# Nanobody substitutions at the helical face of an Hpt domain

A helical methionine of the target, an Hpt domain-containing protein, lay where CDR1 and CDR2 of a nanobody (VHH) binder converged. All structures and binding effects described here were predicted by computation, not measured.

Target sequence: MHLVGFGTKLDTAPIRKLAEDLSAEAALRFVDDYLGMLPGRLKRILRAVDQEDAKVALDALLSLRVTSSMSGALDTAASCRELESLVRAGHFAQARAEATRLSTELHYLQDAAPDVLQRARDELSRTSWN

Starting binder: QVKLEESGGGLVQAGRSLRLSCAASEHLSSYMFIGWFRQAPGKERESVAVISTSVGVTSYADSVKGRFTISRDNAKKTLYLQMNSLKPEDTAVYYCAAEERGPNDYISWGQGTQVTVSS

Backbone model:
């Protein structure tokens, strides 16, 4: 089981898939930008869920879901859809618990981002993306 | 102040095509993504098609894959949605939305344009 693509196992496959459609350099830059924006997106989600502001929470979750889907972080996108469902149903206590778990898992990725990007760069060099 | 203005909605028979346009007040590269969302009567707003403005990565809802195509004209600051093989379940208000790049990840929404697909 992959925990939103992070946590116990770091995965460079989404970056390799993007590199098939782009240059390796463009794919790495796109994912670096995505990882750099995670703290702000998560903070907005957590605040909106804590305040039980469904409208703001749904917009903030949509932002994370869309950018996760584009980056190939499909587990994170799925977690966002689950959270959107909880918020729409008014289940804010459960939404808060799930949002906190997601935030903790993605925080580890943010800390590991330089290593993830370096490993992906090394892999793309070895696969002869020339 | 980002402004997004949708156009091109209307009444169309099932099986036909329609093209939506979204005029942006800023160059599209100033957004992290820009895309189309829709809300059918009595349903929640859903993602339809989104494109990253820097590298052109797209994402489509499963229900529209193969039928809808998102595209852009950077010189005109305009986003398009080509909708082919329309079905009654595509009936909705279609919104253009964009996320601005930078530390403020705010999403701007257009006012929406109605698409009605008759059987």
């Amino acid at each position: 089981m992959h925990l939103v693509g992070f946590g116990t196992k770091l995965d460079t496959a989404p970056i390799r898939k993007l590199a098939e459609d782009l240059s390796a350099e463009a794919a790495l830059r796109f994912v670096d930008d995505y990882l750099g924006m995670l703290p702000g997106r998560l903070k907005r989600i957590l605040r909106a869920v804590d305040q039980e502001d469904a409208k703001v929470a749904l917009d903030a979750l949509l932002s994370l879901r869309v950018t996760s889907s584009m980056s190939g972080a499909l587990d994170t996108a799925a977690s966002c859809r689950e959270l959107e469902s909880l918020v729409r149903a008014g289940h804010f206590a459960q939404a808060r618990a799930e949002a906190t778990r997601l935030s903790t898992e993605l925080h580890y990725l943010q800390d590991a981002a330089p290593d993830v990007l370096q490993r992906a760069r090394d892999e793309l060099s070895r696969t002869s993306w020339n | 102040q980002v402004k997004l203005e949708e156009s091109g909605g209307g009444l169309v028979q099932a099986g036909r095509s329609l093209r939506l346009s979204c005029a942006a007040s800023e160059h599209l590269s100033s957004y992290m993504f820009i895309g189309w969302f829709r809300q059918a009567p009595g349903k929640e707003r859903e993602s339809v098609a989104v494109i990253s403005t820097s590298v052109g990565v797209t994402s489509y809802a499963d229900s529209v894959k193969g039928r809808f195509t998102i595209s852009r004209d950077n010189a005109k600051k305009t986003l398009y949605l080509q909708m082919n093989s329309l079905k009654p379940e595509d009936t909705a208000v279609y919104y253009c939305a964009a996320e601005e790049r930078g530390p403020n990840d705010y999403i701007s929404w257009g006012q929406g344009t109605q698409v009605t697909v008759s059987s």

Numbering is sequential along each chain and follows no antibody scheme. Residues belong to the binder unless assigned to the target.

That methionine, target M70, contacted F33 of CDR1 and S52 and V57 of CDR2. Framework residues covered target L62 and V66, while CDR3 reached target D33, R41, R44 and S63. Each variant was compared with the parent sequence, the best design up to that point.

## CDR2 and CDR3 at the target helices

V55N+I107V was predicted to give a far poorer binder than the parent sequence. In CDR2, N55 kept valine's contact with target L22 but lost target F30. In CDR3, I107 had rested against target S63, whereas V107 only grazed target D59 and S63. Either loss of packing could have been responsible.

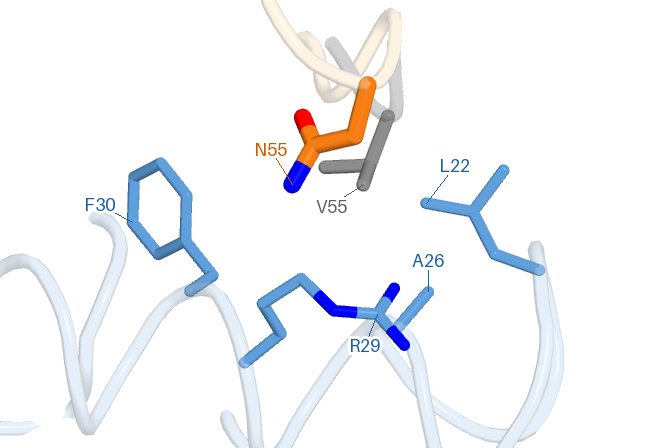
V55N beside target L22, A26, R29 and F30, with the old side chain gray, the new one orange and target residues blue. Here and below, any dashes link polar atoms that lie close in one sampled model; the text follows the consensus of the predictions, so the two can differ.

For S52F+D105R, computed affinity showed no real departure from the parent sequence. F52 added target V66 and T67 to serine's contacts with target F30 and M70, but F37 and V50 lost target V66. R105 gave up a backbone hydrogen bond to target R44 and lay against target M37 and the like-charged R41. Gains and losses may have cancelled.

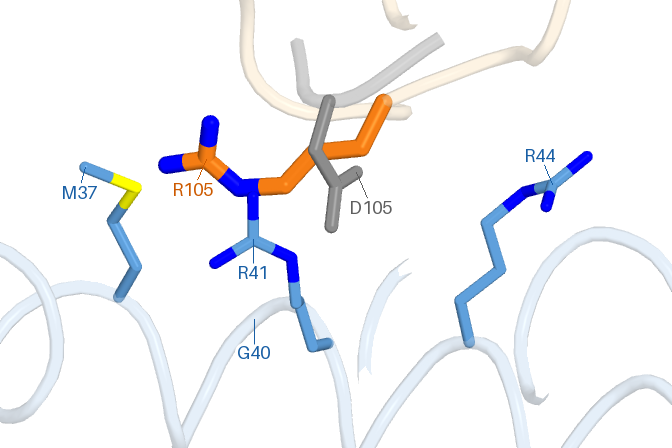
D105R with target M37, G40, R41 and R44.

The affinity of S59G+I107S was estimated to be far lower than that of the parent sequence. S59 in CDR2 had brushed target S69 and M70, and I107 had contacted target S63. The variant could not be placed reliably on the target, so no new contacts were available to explain the result.

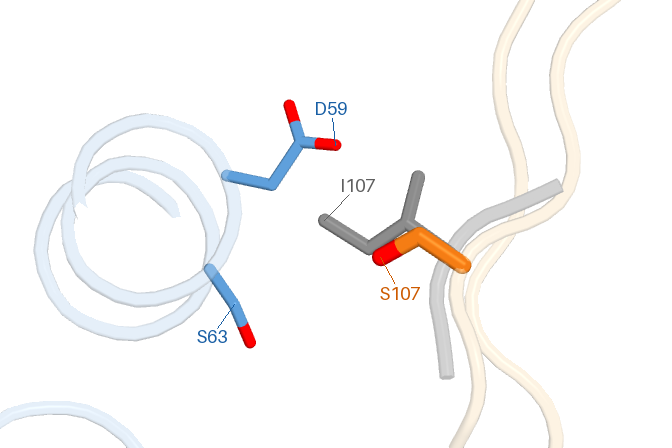
I107S near target D59 and S63, with the variant overlaid on the earlier pose.

S52T+S54P made a much weaker binder in the model. T52 retained target F30 and M70, while P54 lost serine's faint contact with target R29 and F30. These small differences did not explain the decline, although proline may have constrained the CDR2 backbone unfavorably.

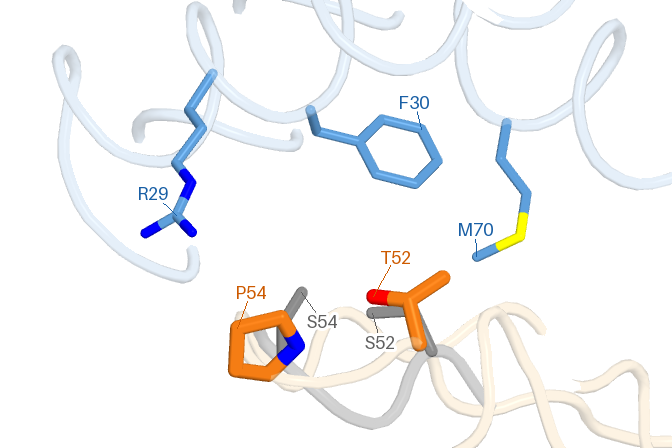
S52T+S54P with target R29, F30 and M70.

## CDR1 and its neighboring loops

F33W+V57E brought a decline in predicted affinity. F33 had covered target V66, T67 and M70, whereas the larger W33 lay against target L62 and V66, and F37 lost target V66. E57 kept target M70 but lost L18, plausibly because a carboxylate suited that nonpolar patch poorly. A new N104 backbone hydrogen bond to target R44 and a D105 salt bridge to target R41 apparently did not compensate.

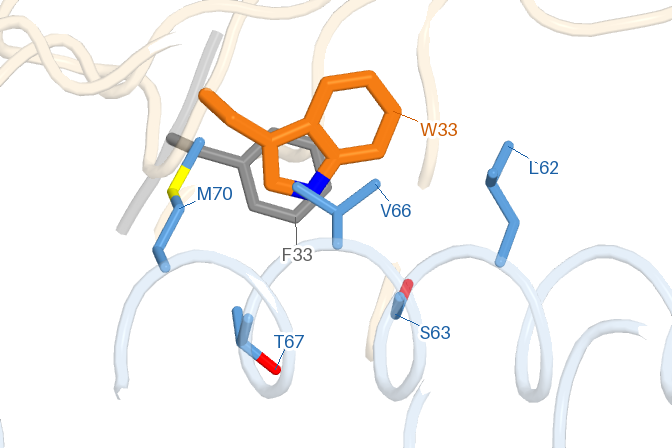
F33W with target L62, S63, V66, T67 and M70.

The estimated affinity of M32K+R101Q was close to that of the parent sequence. In CDR1, K32 exchanged packing against target M37 for a position near the positive charge of target R41. In CDR3, Q101 lost the salt bridge to target D33. Both changes looked unfavorable, so the original contacts may have contributed little.

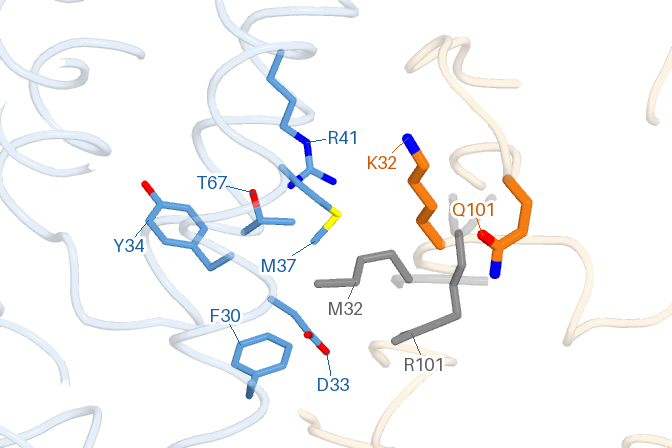
M32K+R101Q with target F30, D33, Y34, M37, R41 and T67.

## The CDR2 tip and CDR3

V57T+G102L was expected to bind more weakly than the parent sequence. T57 held target L18 but lost M70, and V55 gained target L18. In CDR3, L102 settled against target M37, which glycine had scarcely reached. Since threonine resembles valine in shape, its polarity was a possible cause, as was the loss of a flexible glycine.

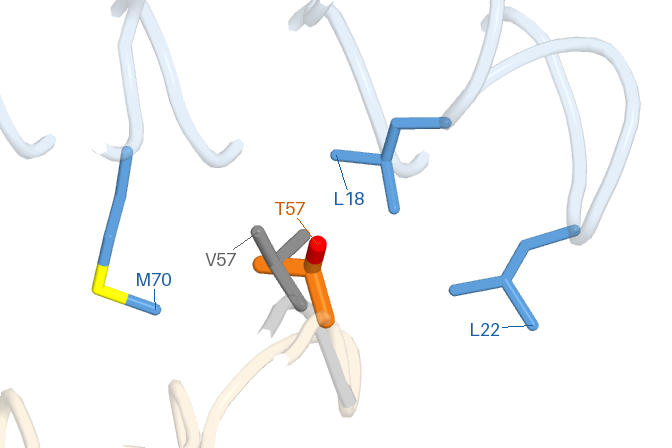
V57T with target L18, L22 and M70.

With S54I+E99T, computed affinity fell steeply. S54 had skimmed target R29 and F30, while E99 in CDR3 had formed a salt bridge with target R41 and a hydrogen bond to target S63. No dependable bound arrangement emerged, leaving open whether bulk at position 54 or the change at 99 mattered more.

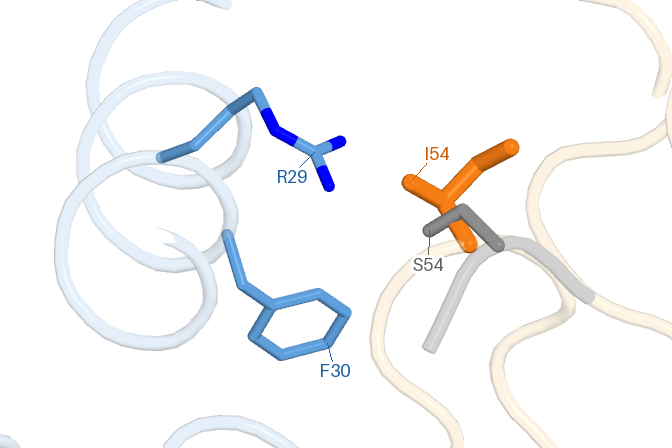
S54I near target R29 and F30, with the variant overlaid on the earlier pose.

The affinity of V57F+I107Y was estimated to be lower than that of the parent sequence. F57 added target L22 and F30 to L18 and M70, and Y107 stayed against target S63. F33 traded target V66 for F30, while V50 and S59 gained target M70. The broader packing did not explain a decline, though the shift of F33 suggested that the larger rings had altered the fit.

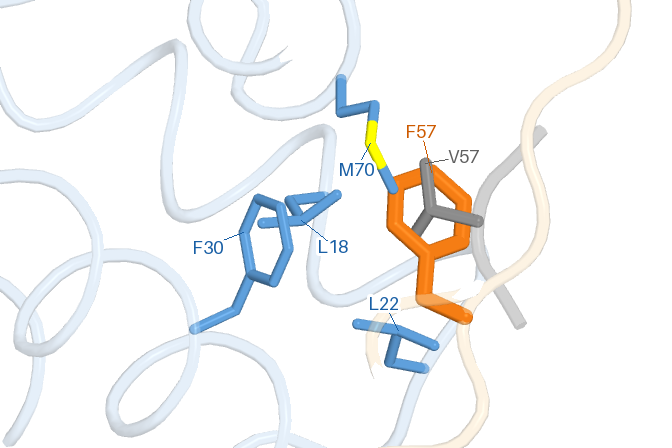
V57F with target L18, L22, F30 and M70.

## The target arginines and the patch around target F30

N104D+Y106K gave a better predicted binder and became the parent sequence. Within CDR3, N104 had lacked a stable contact and D104 lightly touched target R44, while K106 lost tyrosine's marginal contact with that arginine. P103 gained a backbone hydrogen bond to target R44, V50 gained target M70, and I107 left target S63. An acid near the arginine may have helped reseat the loop, but neither substitution was tested alone.

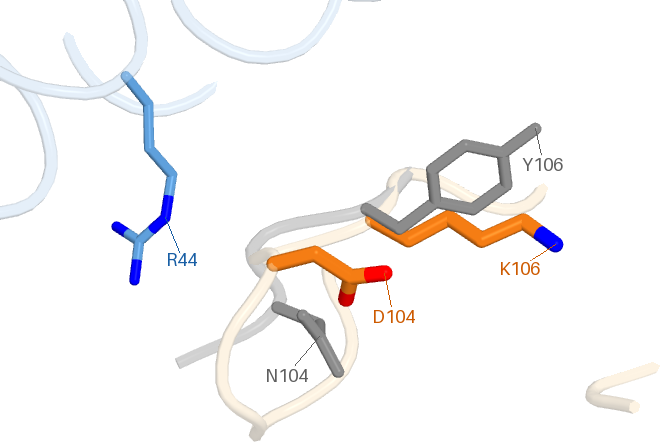
N104D+Y106K near target R44, with the old binder overlaid on the new pose.

M32E+V55Y improved computed affinity, and both substitutions were carried forward. E32 preserved methionine's packing against target M37. V55, by then against target A26 and F30, gave way to a tyrosine that contacted target R29 and F30 and hydrogen-bonded to target D33. A ring bearing a hydroxyl plausibly suited this boundary between nonpolar and charged surface, although E32 may also have contributed.

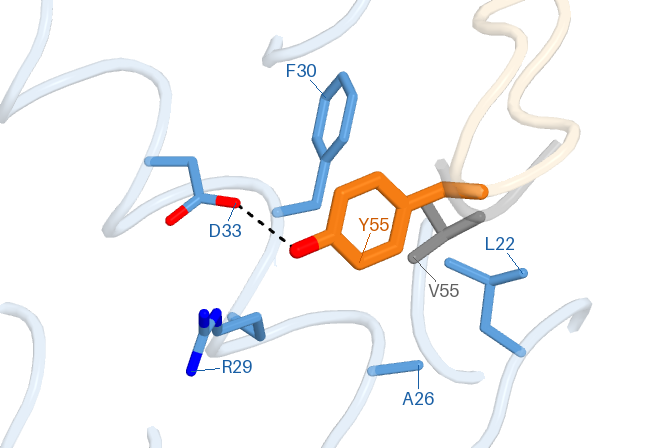
V55Y with target L22, A26, R29, F30 and D33.

The estimated affinity of Y55L+I107P was far below that of the new parent sequence. L55 lay against target L18, L22 and F30, giving up target R29 and the bond to D33. P107 kept target D59 but lost L62, which isoleucine had covered. V57 also lost target F30, and CDR3 contacts with target R44 rearranged. The lost packing or proline's backbone constraint could have outweighed leucine's new contacts.

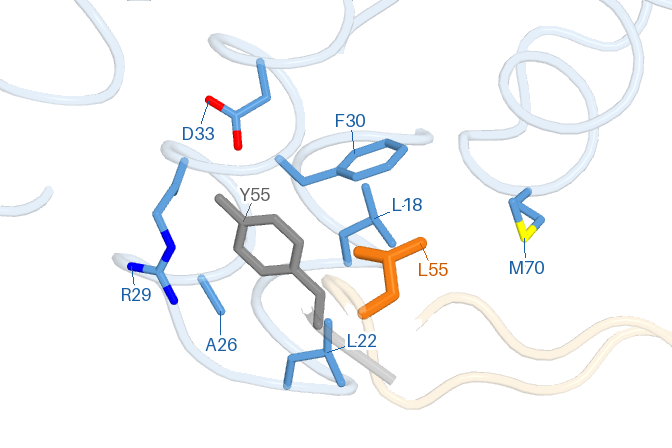
Y55L with target L18, L22, A26, R29, F30, D33 and M70.

Y55N+D105Y was predicted to bind on par with the parent sequence and was not retained. N55 kept only target F30. Y105 replaced the salt bridges that D105 by then made to target R41 and R44 with packing against target M37, G40 and R41 and a backbone hydrogen bond to target S63. K106 gained target R44. The new contacts may have offset the losses, and the tolerance of N55 here pointed tentatively to I107V in the earlier V55N+I107V decline.

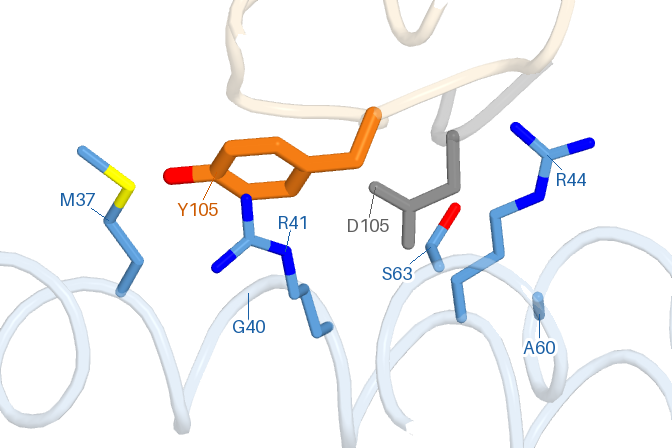
D105Y with target M37, G40, R41, R44, A60 and S63.

E99A+K106P left computed affinity essentially unchanged and was set aside. A99 lost the salt bridge to target R41 and only grazed target S63, while P106 came lightly against target R44 and D59, where lysine had held no stable contact. E32 now paired with target R41, possibly standing in for E99, and D104 and D105 gained backbone hydrogen bonds to target R44.

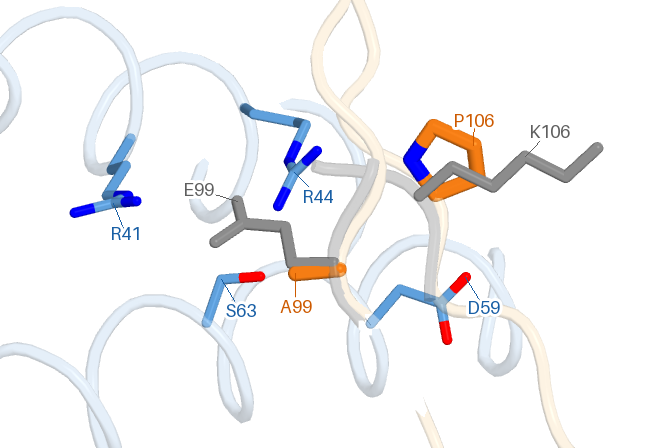
E99A+K106P with target R41, R44, D59 and S63.

## CDR2 at target F30 and M70

The affinity of V57L+P103Q was estimated to be near that of the parent sequence, which stayed in place. L57 kept target L18, F30 and M70 but lost L22, and Q103 lost the backbone hydrogen bond to target R44. Another aliphatic side chain thus appeared acceptable at position 57.

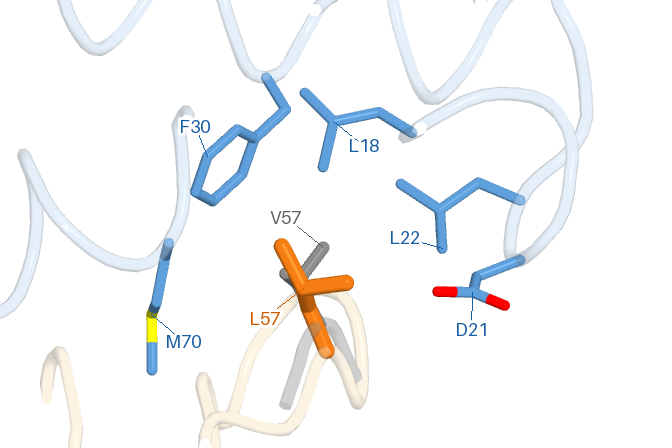
V57L with target L18, D21, L22, F30 and M70.

S52H+E99A was predicted to bind better than the parent sequence and was adopted. S52 had retained only target M70, whereas H52 also reached target F30. A99 again gave up its bonds to target R41 and S63, and E32 again took up the salt bridge. D105 gained packing against target R41, and framework E44 hydrogen-bonded to target S85. Because E99A had been neutral alongside K106P, the histidine ring was a plausible contributor, though its effect was not isolated.

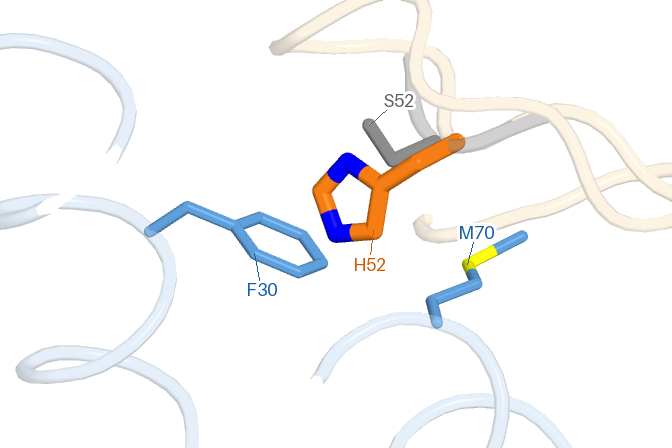
S52H with target F30 and M70.

## The whole interface

The best design combined M32E+S52H+V55Y+E99A+N104D+Y106K. It was predicted to bind far better than the starting nanobody, and its interface was modelled with confidence.

Final binder: QVKLEESGGGLVQAGRSLRLSCAASEHLSSYEFIGWFRQAPGKERESVAVIHTSYGVTSYADSVKGRFTISRDNAKKTLYLQMNSLKPEDTAVYYCAAAERGPDDKISWGQGTQVTVSS

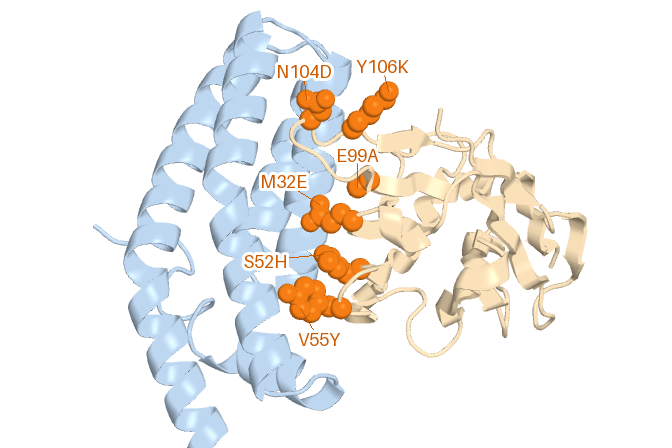
The final complex, with the target pale blue, the binder pale orange and side chains that differ from the start as orange spheres.

The predictions favored a nonpolar core, with F33, F37, V50, I107 and W109 together covering target L62, V66, T67 and M70. Beside it, they favored a compact ring at position 52, an aliphatic residue at 57, and tyrosine at 55 spanning target F30 and D33. Acids at 32 and 105 complemented the target's R41 and R44 patch, although Y105 was tolerated in one pairing and E99 appeared dispensable once E32 was present. Framework E44 and S47 added polar contacts with target S85, R88 and R65.

Because substitutions came in pairs, the features to avoid remained inferences. The predictions disfavored every variant that replaced I107, as well as those with proline or isoleucine at 54, tryptophan at 33, or a polar, charged or aromatic residue at 57. Overall, they favored preserving the fit of the nonpolar core while placing rings against target F30 and acids near the target's arginines.